The target was the ATP-dependent Clp protease adapter protein ClpS from Rhizobium.

Target sequence: MSENTTVKPTTKAKPKLERPKLYKVILLNDDYTPREFVTIVLKSVFRMSAEAGHRVMMTAHRMGLAVVVVCAKDIAETKAKEAVDLAKEAGFPLMFITEPEE

Starting nanobody (VHH), numbered sequentially along the chain: QVQLQESGGGLVQAGGSLRLSCAASERLSLDYIVGWFRQAPGREREFLAQISLRIGYTYYAESVKDRTTISRDNAKNTVYLEMNNLNADDTGIYFCAARDKNRSRYDLEPQYWGQGTQVTVSS

Computed backbone of the complex, before any changes:
Amino acid sequence: MSENTTVKPTTKAKPKLERPKLYKVILLNDDYTPREFVTIVLKSVFRMSAEAGHRVMMTAHRMGLAVVVVCAKDIAETKAKEAVDLAKEAGFPLMFITEPEE
Amino acid sequence: QVQLQESGGGLVQAGGSLRLSCAASERLSLDYIVGWFRQAPGREREFLAQISLRIGYTYYAESVKDRTTISRDNAKNTVYLEMNNLNADDTGIYFCAARDKNRSRYDLEPQYWGQGTQVTVSS
């Protein structure tokens, strides 16, 4: 005489919504890098329109810094390094940094 | 040790052109930015133009950009300056200079300077 085997119901948990942590790429103002070069970097590395790039550049000039983009950490770090390396190769001290978006 | 030598200076008529060469004594590292400067009598030394040897990016002082061209020939270790439509204010000693782009972030002072070549613009 055997007891019935109980089929356990499969517990279905809803997937949790996970959002990637986002990072800001920040342009720092300096007194040495020409505005025309800043525009080239914003267009070529960050794919910004002329209008958007100009606003970012003017914000950095006025406020000392400006947010360029907000994206995933690895993308933000890669883009910031590309921009800094391009500036270094052209002979300018232009700097981009990354920090978490809060 | 890099040594730089300018050539091509001399007397030029107003409205004419100058064509200067900056030759290096040995192959310039692609890590250098080469610039041209001038010093008019009684004035401070003035930046004119620069070029990145690795990527060829050029940058010009606003006051001269419409009539000035800087170029490089890395195979000949030479950088050139051409300036057109000269006037009396262009008279002075013209220098080429090289700086290492790998120095600290804001160290934009050239490490090596040529001896200079005199350009005199007559009316």

All structures were computed models of the binder with its target, and all binding outcomes were predictions drawn from them, not measurements.

The first mutant was S52F+L108I. In the starting design, which served as the reference, S52 in the binder's CDR2 hydrogen-bonded to the backbone of target E89, and L108 in CDR3 rested against target Y32. In the prediction, this variant looked like a much worse binder than the reference. The model could not place it reliably on the target, so its contacts were unknown. Phenylalanine lacks serine's hydroxyl and needs far more room, which may have disrupted the approach to the target backbone, although the two substitutions could not be judged separately.

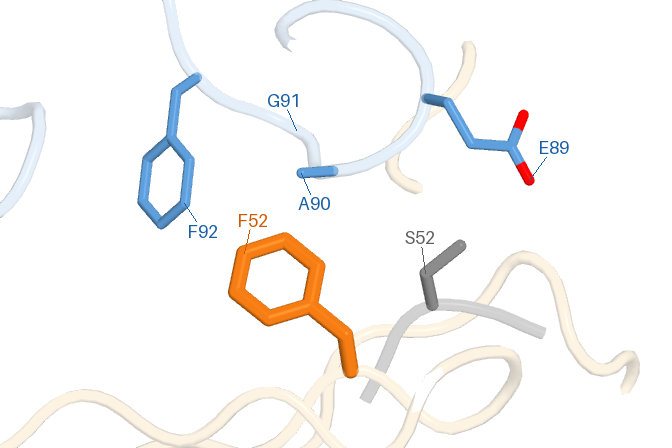
Binder substitution S52F beside target E89, A90, G91 and F92, with the old side chain in gray, the new one in orange and the target's residues in blue. Here and below, any dashes link polar atoms that lie close in one sampled model; the description keeps to bonds found in a majority of the models.

Q50W changed a CDR2 glutamine that only grazed target A90, G91 and F92. Per the model, it probably impaired recognition of the target severely. No dependable bound arrangement emerged. A residue with little contact can still have little room around it, and the large indole ring may have crowded this stretch of the target.

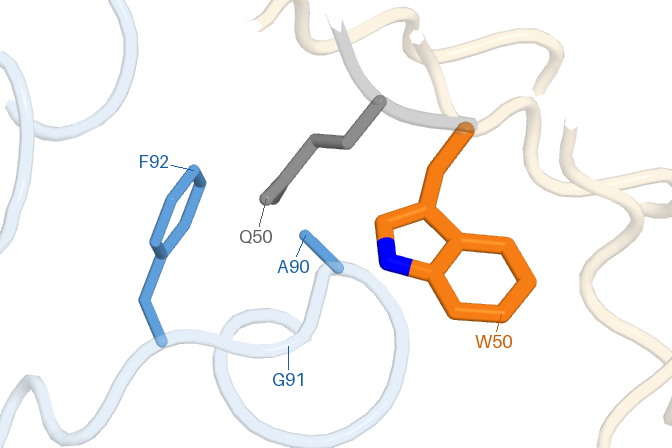
Binder substitution Q50W near target A90, G91 and F92.

Y59V replaced a CDR2 tyrosine that lay against P34 and F92, two loop residues of the target. Its predicted affinity was far lower than that of the reference, and its position on the target was uncertain. An aromatic ring offers a broad face to proline and phenylalanine, and the short, branched valine probably could not cover the same surface.

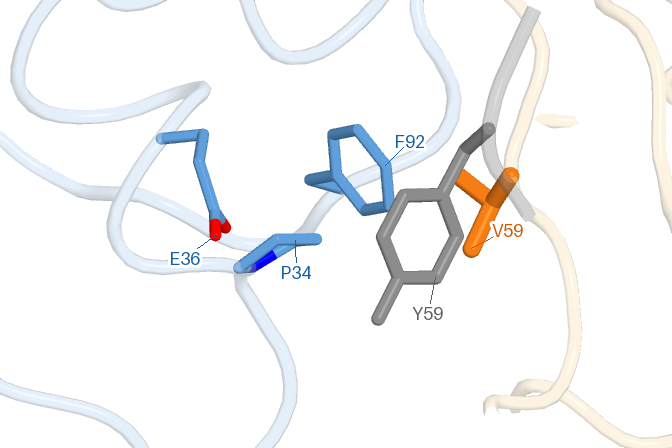
Binder substitution Y59V with target P34, E36 and F92.

R99W+K101R altered CDR3. Binder R99 had donated a hydrogen bond to the backbone of target G91, while binder K101 lay along target K88 and E89 and formed a salt bridge with the latter. Were the binder to take on both substitutions, the predicted result would be a loss of binding. The modelled complex was too uncertain to show new contacts. K101R preserved the positive charge, whereas R99W exchanged a flexible hydrogen-bond donor for a rigid ring. That made R99W the likelier cause, though this mutant could not prove it.

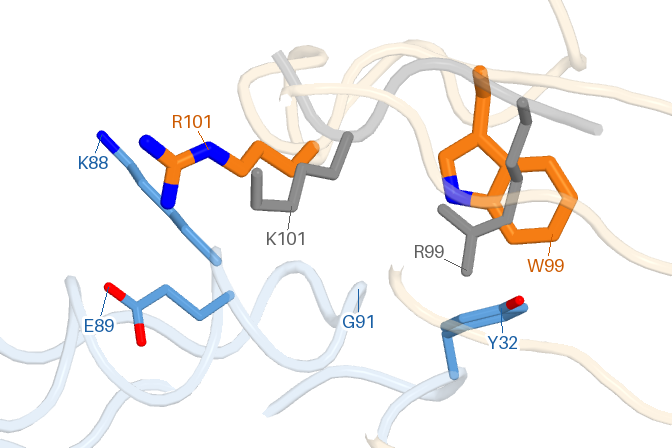
Binder substitutions R99W and K101R with target Y32, K88, E89 and G91.

Y59L returned to the binder tyrosine that covered target P34 and F92. The computed outcome was a large loss of binding, again without a trustworthy placement. Leucine is longer than valine and is also hydrophobic, yet neither stood in for tyrosine. This suggested that the site needed the reach or flat shape of the ring as well as a nonpolar surface.

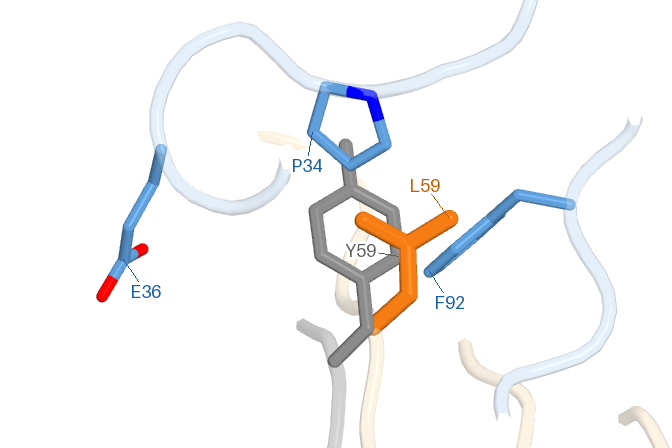
Binder substitution Y59L with target P34, E36 and F92.

I33V removed a methyl group from a CDR1 isoleucine that sat against target G91. This variant was expected to bind less tightly than the reference. V33 only brushed target A90 and G91. Elsewhere, binder S52 gained contact with target A90, and binder K101 reached target G91 and hydrogen-bonded to the backbone of E89, but these additions did not make up the difference. Glycine has no side chain to meet a partner halfway, so isoleucine's extra length probably helped fill the space above it.

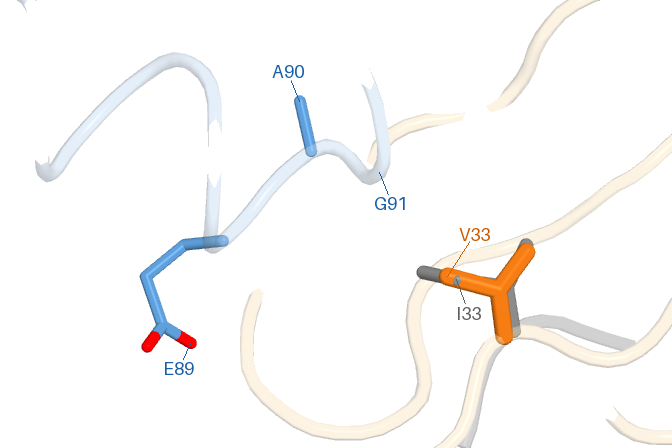
Binder substitution I33V with target E89, A90 and G91.

R105W replaced a CDR3 arginine that hydrogen-bonded to the backbone of target P93 and leaned on P93 and M95. In the model, the variant looked like a worse binder than the reference. W105 touched target F92 and P93, but the hydrogen bond and the M95 contact were gone, and neighbouring binder Y106 lost its contact with P93. Arginine combines a long nonpolar stem with a polar tip, and tryptophan apparently supplied only the nonpolar part of that job.

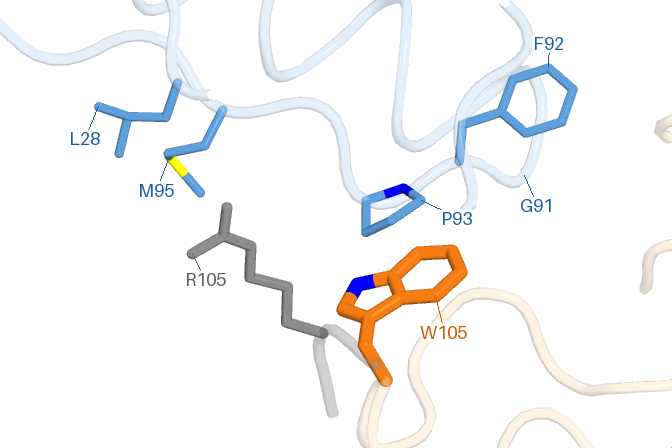
Binder substitution R105W with target L28, G91, F92, P93 and M95.

L30S+R54K paired a change in CDR1 with one in CDR2. Binder L30 had no consistent contact with the target, and binder R54 formed a salt bridge with E89 on a target helix. Per the model, the pair probably enhanced recognition of the target, and this mutant became the reference. S30 also stayed clear of the target, while K54 kept the salt bridge and additionally settled against E89. Lysine's slimmer end may have fitted better there, or serine may have benefited CDR1 indirectly. Both substitutions were carried forward, with the credit unresolved.

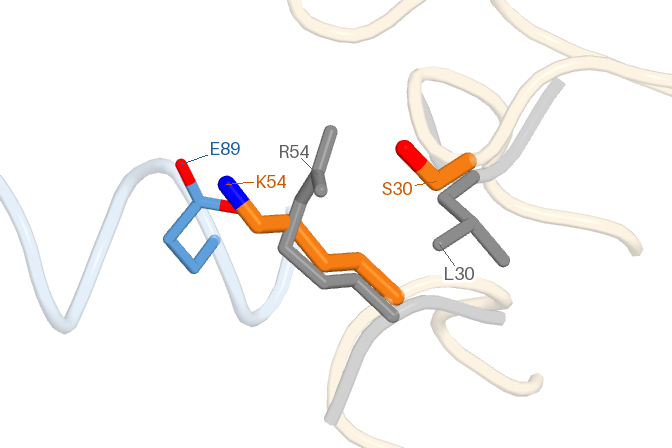
Binder substitutions L30S and R54K, with target E89.

Y59V+L108I was built on this new reference and changed the tyrosine over target P34 and F92 together with the leucine against target Y32. Predicted affinity was far lower, and the model found no convincing way to seat the binder. Y59V alone had already caused a large predicted loss in the starting design, so removing the ring was a sufficient explanation. The effect of L108I remained unknown.

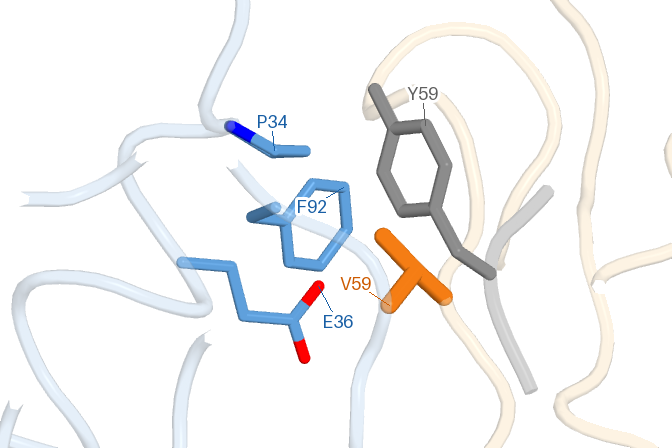
Binder substitution Y59V with target P34, E36 and F92.

R99L changed only the CDR3 arginine that hydrogen-bonded to the backbone of target G91. With this substitution, the binder would be predicted to suffer a large loss of binding. Its contacts could not be read with any confidence. Leucine's side chain cannot donate a hydrogen bond, so the result supported a need for a long polar residue here. It also fitted the earlier suspicion about R99W.

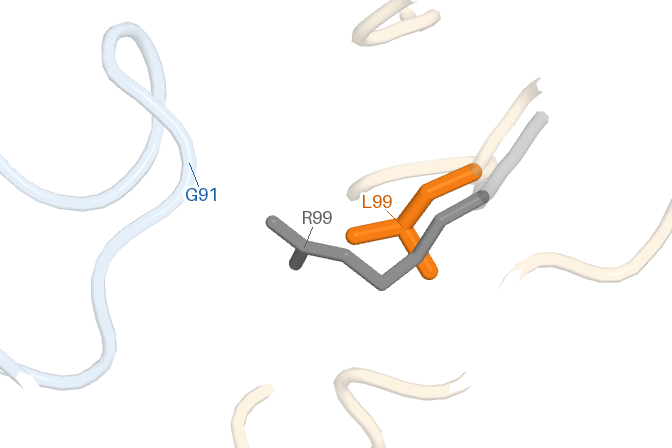
Binder substitution R99L with target G91.

Q50D put an acidic residue in place of the binder glutamine at the edge of target A90, G91 and F92. The modelled outcome was a large loss of binding, with no well-defined complex. A carboxylate would find no positive partner among these target residues and would be costly to shield from water. Since both a bulky ring and a short acid had fared poorly, the position seemed to suit a neutral side chain of moderate size, although glutamine's faint contacts did not themselves explain such sensitivity.

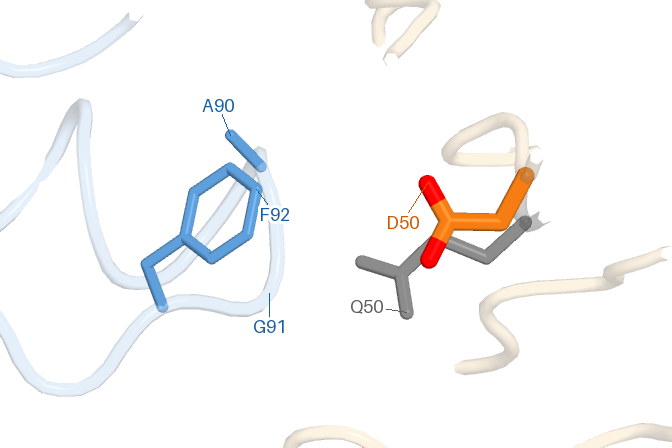
Binder substitution Q50D near target A90, G91 and F92.

I33N placed a polar amide at the CDR1 position that covered target G91. The variant was expected to bind far less tightly than the reference. N33 hydrogen-bonded to the backbone of target A90, and binder K101 gained a hydrogen bond to the backbone of target E89, but the close fit against G91 disappeared. As with valine, new interactions did not compensate. Nonpolar bulk over the glycine appeared to matter more than added hydrogen bonds, which must first repay the cost of displacing water.

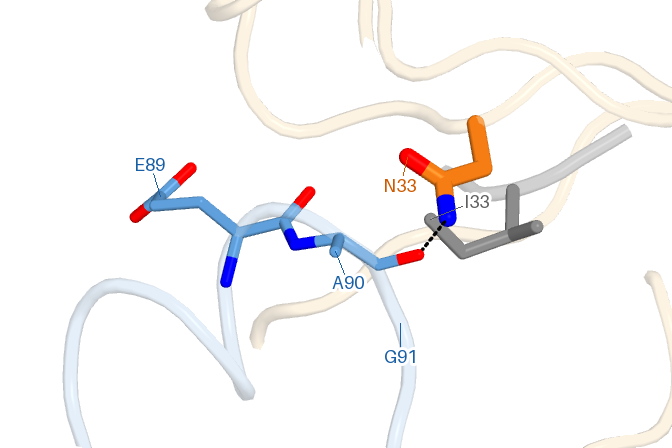
Binder substitution I33N with target E89, A90 and G91.

K101I replaced the CDR3 lysine that ran along target K88 and E89 and formed a salt bridge with E89. This variant looked like a better binder in the prediction and became the reference, carrying L30S+R54K+K101I. I101 kept the contact with target K88 but no longer engaged E89, and binder K54 also lost its salt bridge to that glutamate. Exposed salt bridges often contribute little, because water competes for both charges. Isoleucine may have suited the hydrocarbon stem of target K88 while removing a positive charge from beside its amino group.

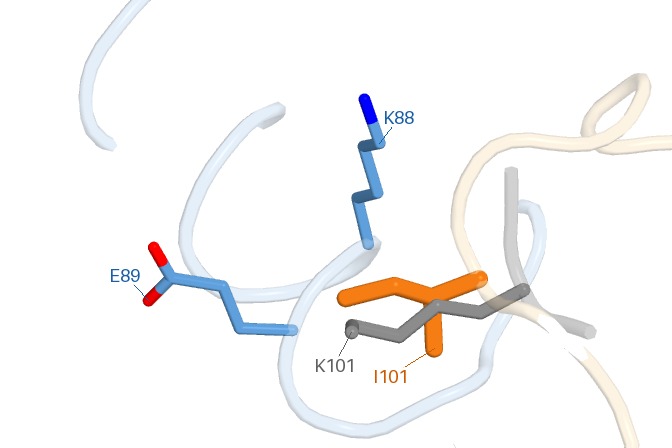
Binder substitution K101I with target K88 and E89.

K54R+D107N changed the CDR2 lysine, which now simply rested against target E89, and a CDR3 aspartate with no lasting target contact. Per the model, the pair probably impaired recognition of the target. R54 touched E89 and restored the salt bridge, while N107 remained out of contact. The contacts therefore did not explain the decline. Arginine may have fitted less well, or losing the aspartate may have altered CDR3, but regaining the ion pair was not enough to improve this mutant.

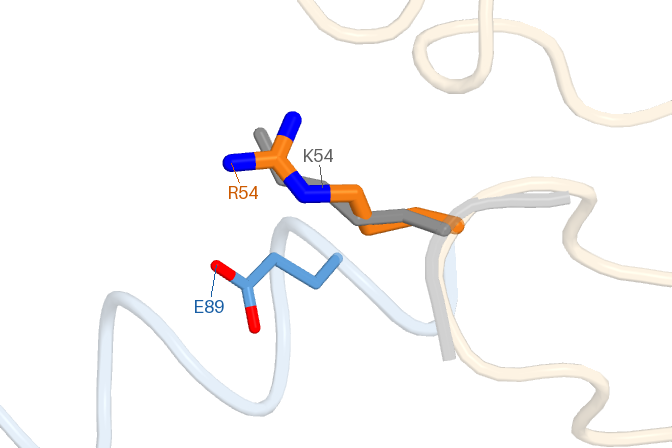
Binder substitution K54R with target E89.

K54R+I101K reverted the binder lysine beside target E89 and the isoleucine against target K88, leaving L30S as the only difference from the start. Predicted affinity was far lower than that of the reference. R54 and K101 both formed salt bridges with target E89, and K101 again lay along K88. The result agreed with the earlier advantage of isoleucine at binder position 101 and suggested that L30S alone could not account for the progress. Clustering positive charges around E89 may have cost more than it returned, given the target's own K88 next door.

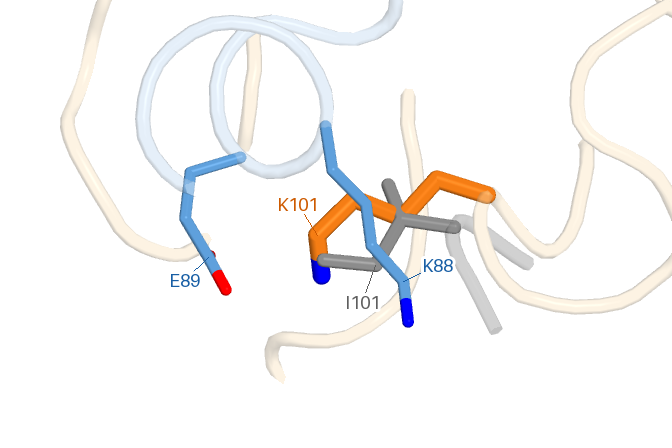
Binder substitution I101K with target K88 and E89.

K54S+L108N replaced the binder lysine resting on target E89 and the CDR3 leucine, which in this reference touched both Y32 and P93 of the target. Were the binder to adopt this pair, a large loss of binding would be expected. S54 hydrogen-bonded to target E89 and binder I101 gained contact with the same residue, but N108 no longer held steady contact with the target. Losing leucine's nonpolar fit against the tyrosine and proline rings was a plausible cause, although shortening the side chain at binder position 54 could also have contributed.

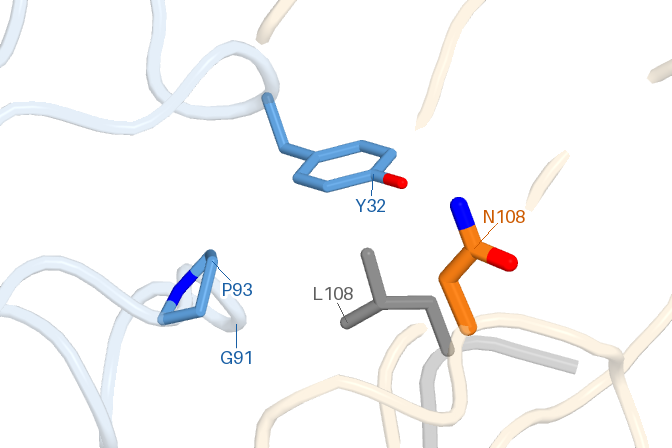
Binder substitution L108N with target Y32, G91 and P93.

The best design overall was L30S+R54K+K101I. It was predicted to bind far better than the starting nanobody, with moderate confidence in the modelled interface.

Final sequence: QVQLQESGGGLVQAGGSLRLSCAASERLSSDYIVGWFRQAPGREREFLAQISLKIGYTYYAESVKDRTTISRDNAKNTVYLEMNNLNADDTGIYFCAARDINRSRYDLEPQYWGQGTQVTVSS

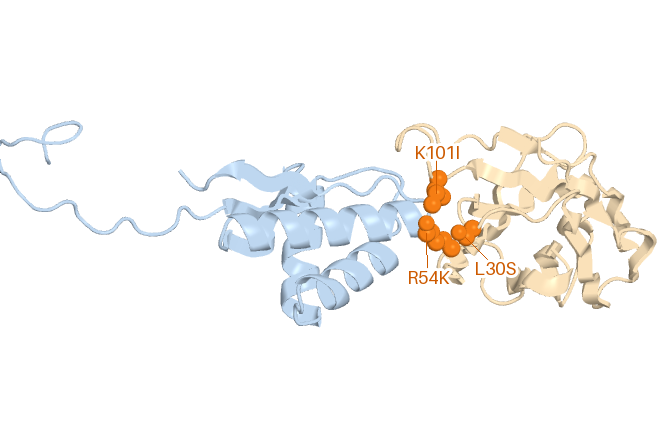
The whole final complex, with the target in pale blue, the binder in pale orange and the side chains that differ from the start as orange spheres.

Taken together, the predictions favored a binder that covered the nonpolar surface around target K88 to M95 and hydrogen-bonded to its exposed backbone. They favored isoleucine at binder position 33 over target G91, the ring of binder Y59 against target P34 and F92, and isoleucine at binder position 101 beside target K88. Arginine was preferred at binder positions 99 and 105, where it reached the target backbone at G91 and P93, and neutral glutamine was preferred at position 50. Serine at binder position 52, lysine at 54 and leucine at 108 also belonged to the favored set, though they were varied only in combinations.

The remaining contacts came from residues that were never varied. In the final model, binder I55 lay against target E89 and A90, binder Y57 touched target F37, A90 and F92 and hydrogen-bonded to E36, and binder N102 hydrogen-bonded to target K88.

The predictions argued against shrinking the nonpolar side chains at binder positions 33 and 59, trading either backbone-binding arginine for a hydrophobic residue, and putting bulk or negative charge at position 50. They also gave no reason to pursue salt bridges with target E89, favoring instead a close nonpolar fit supported by hydrogen bonds to the target backbone.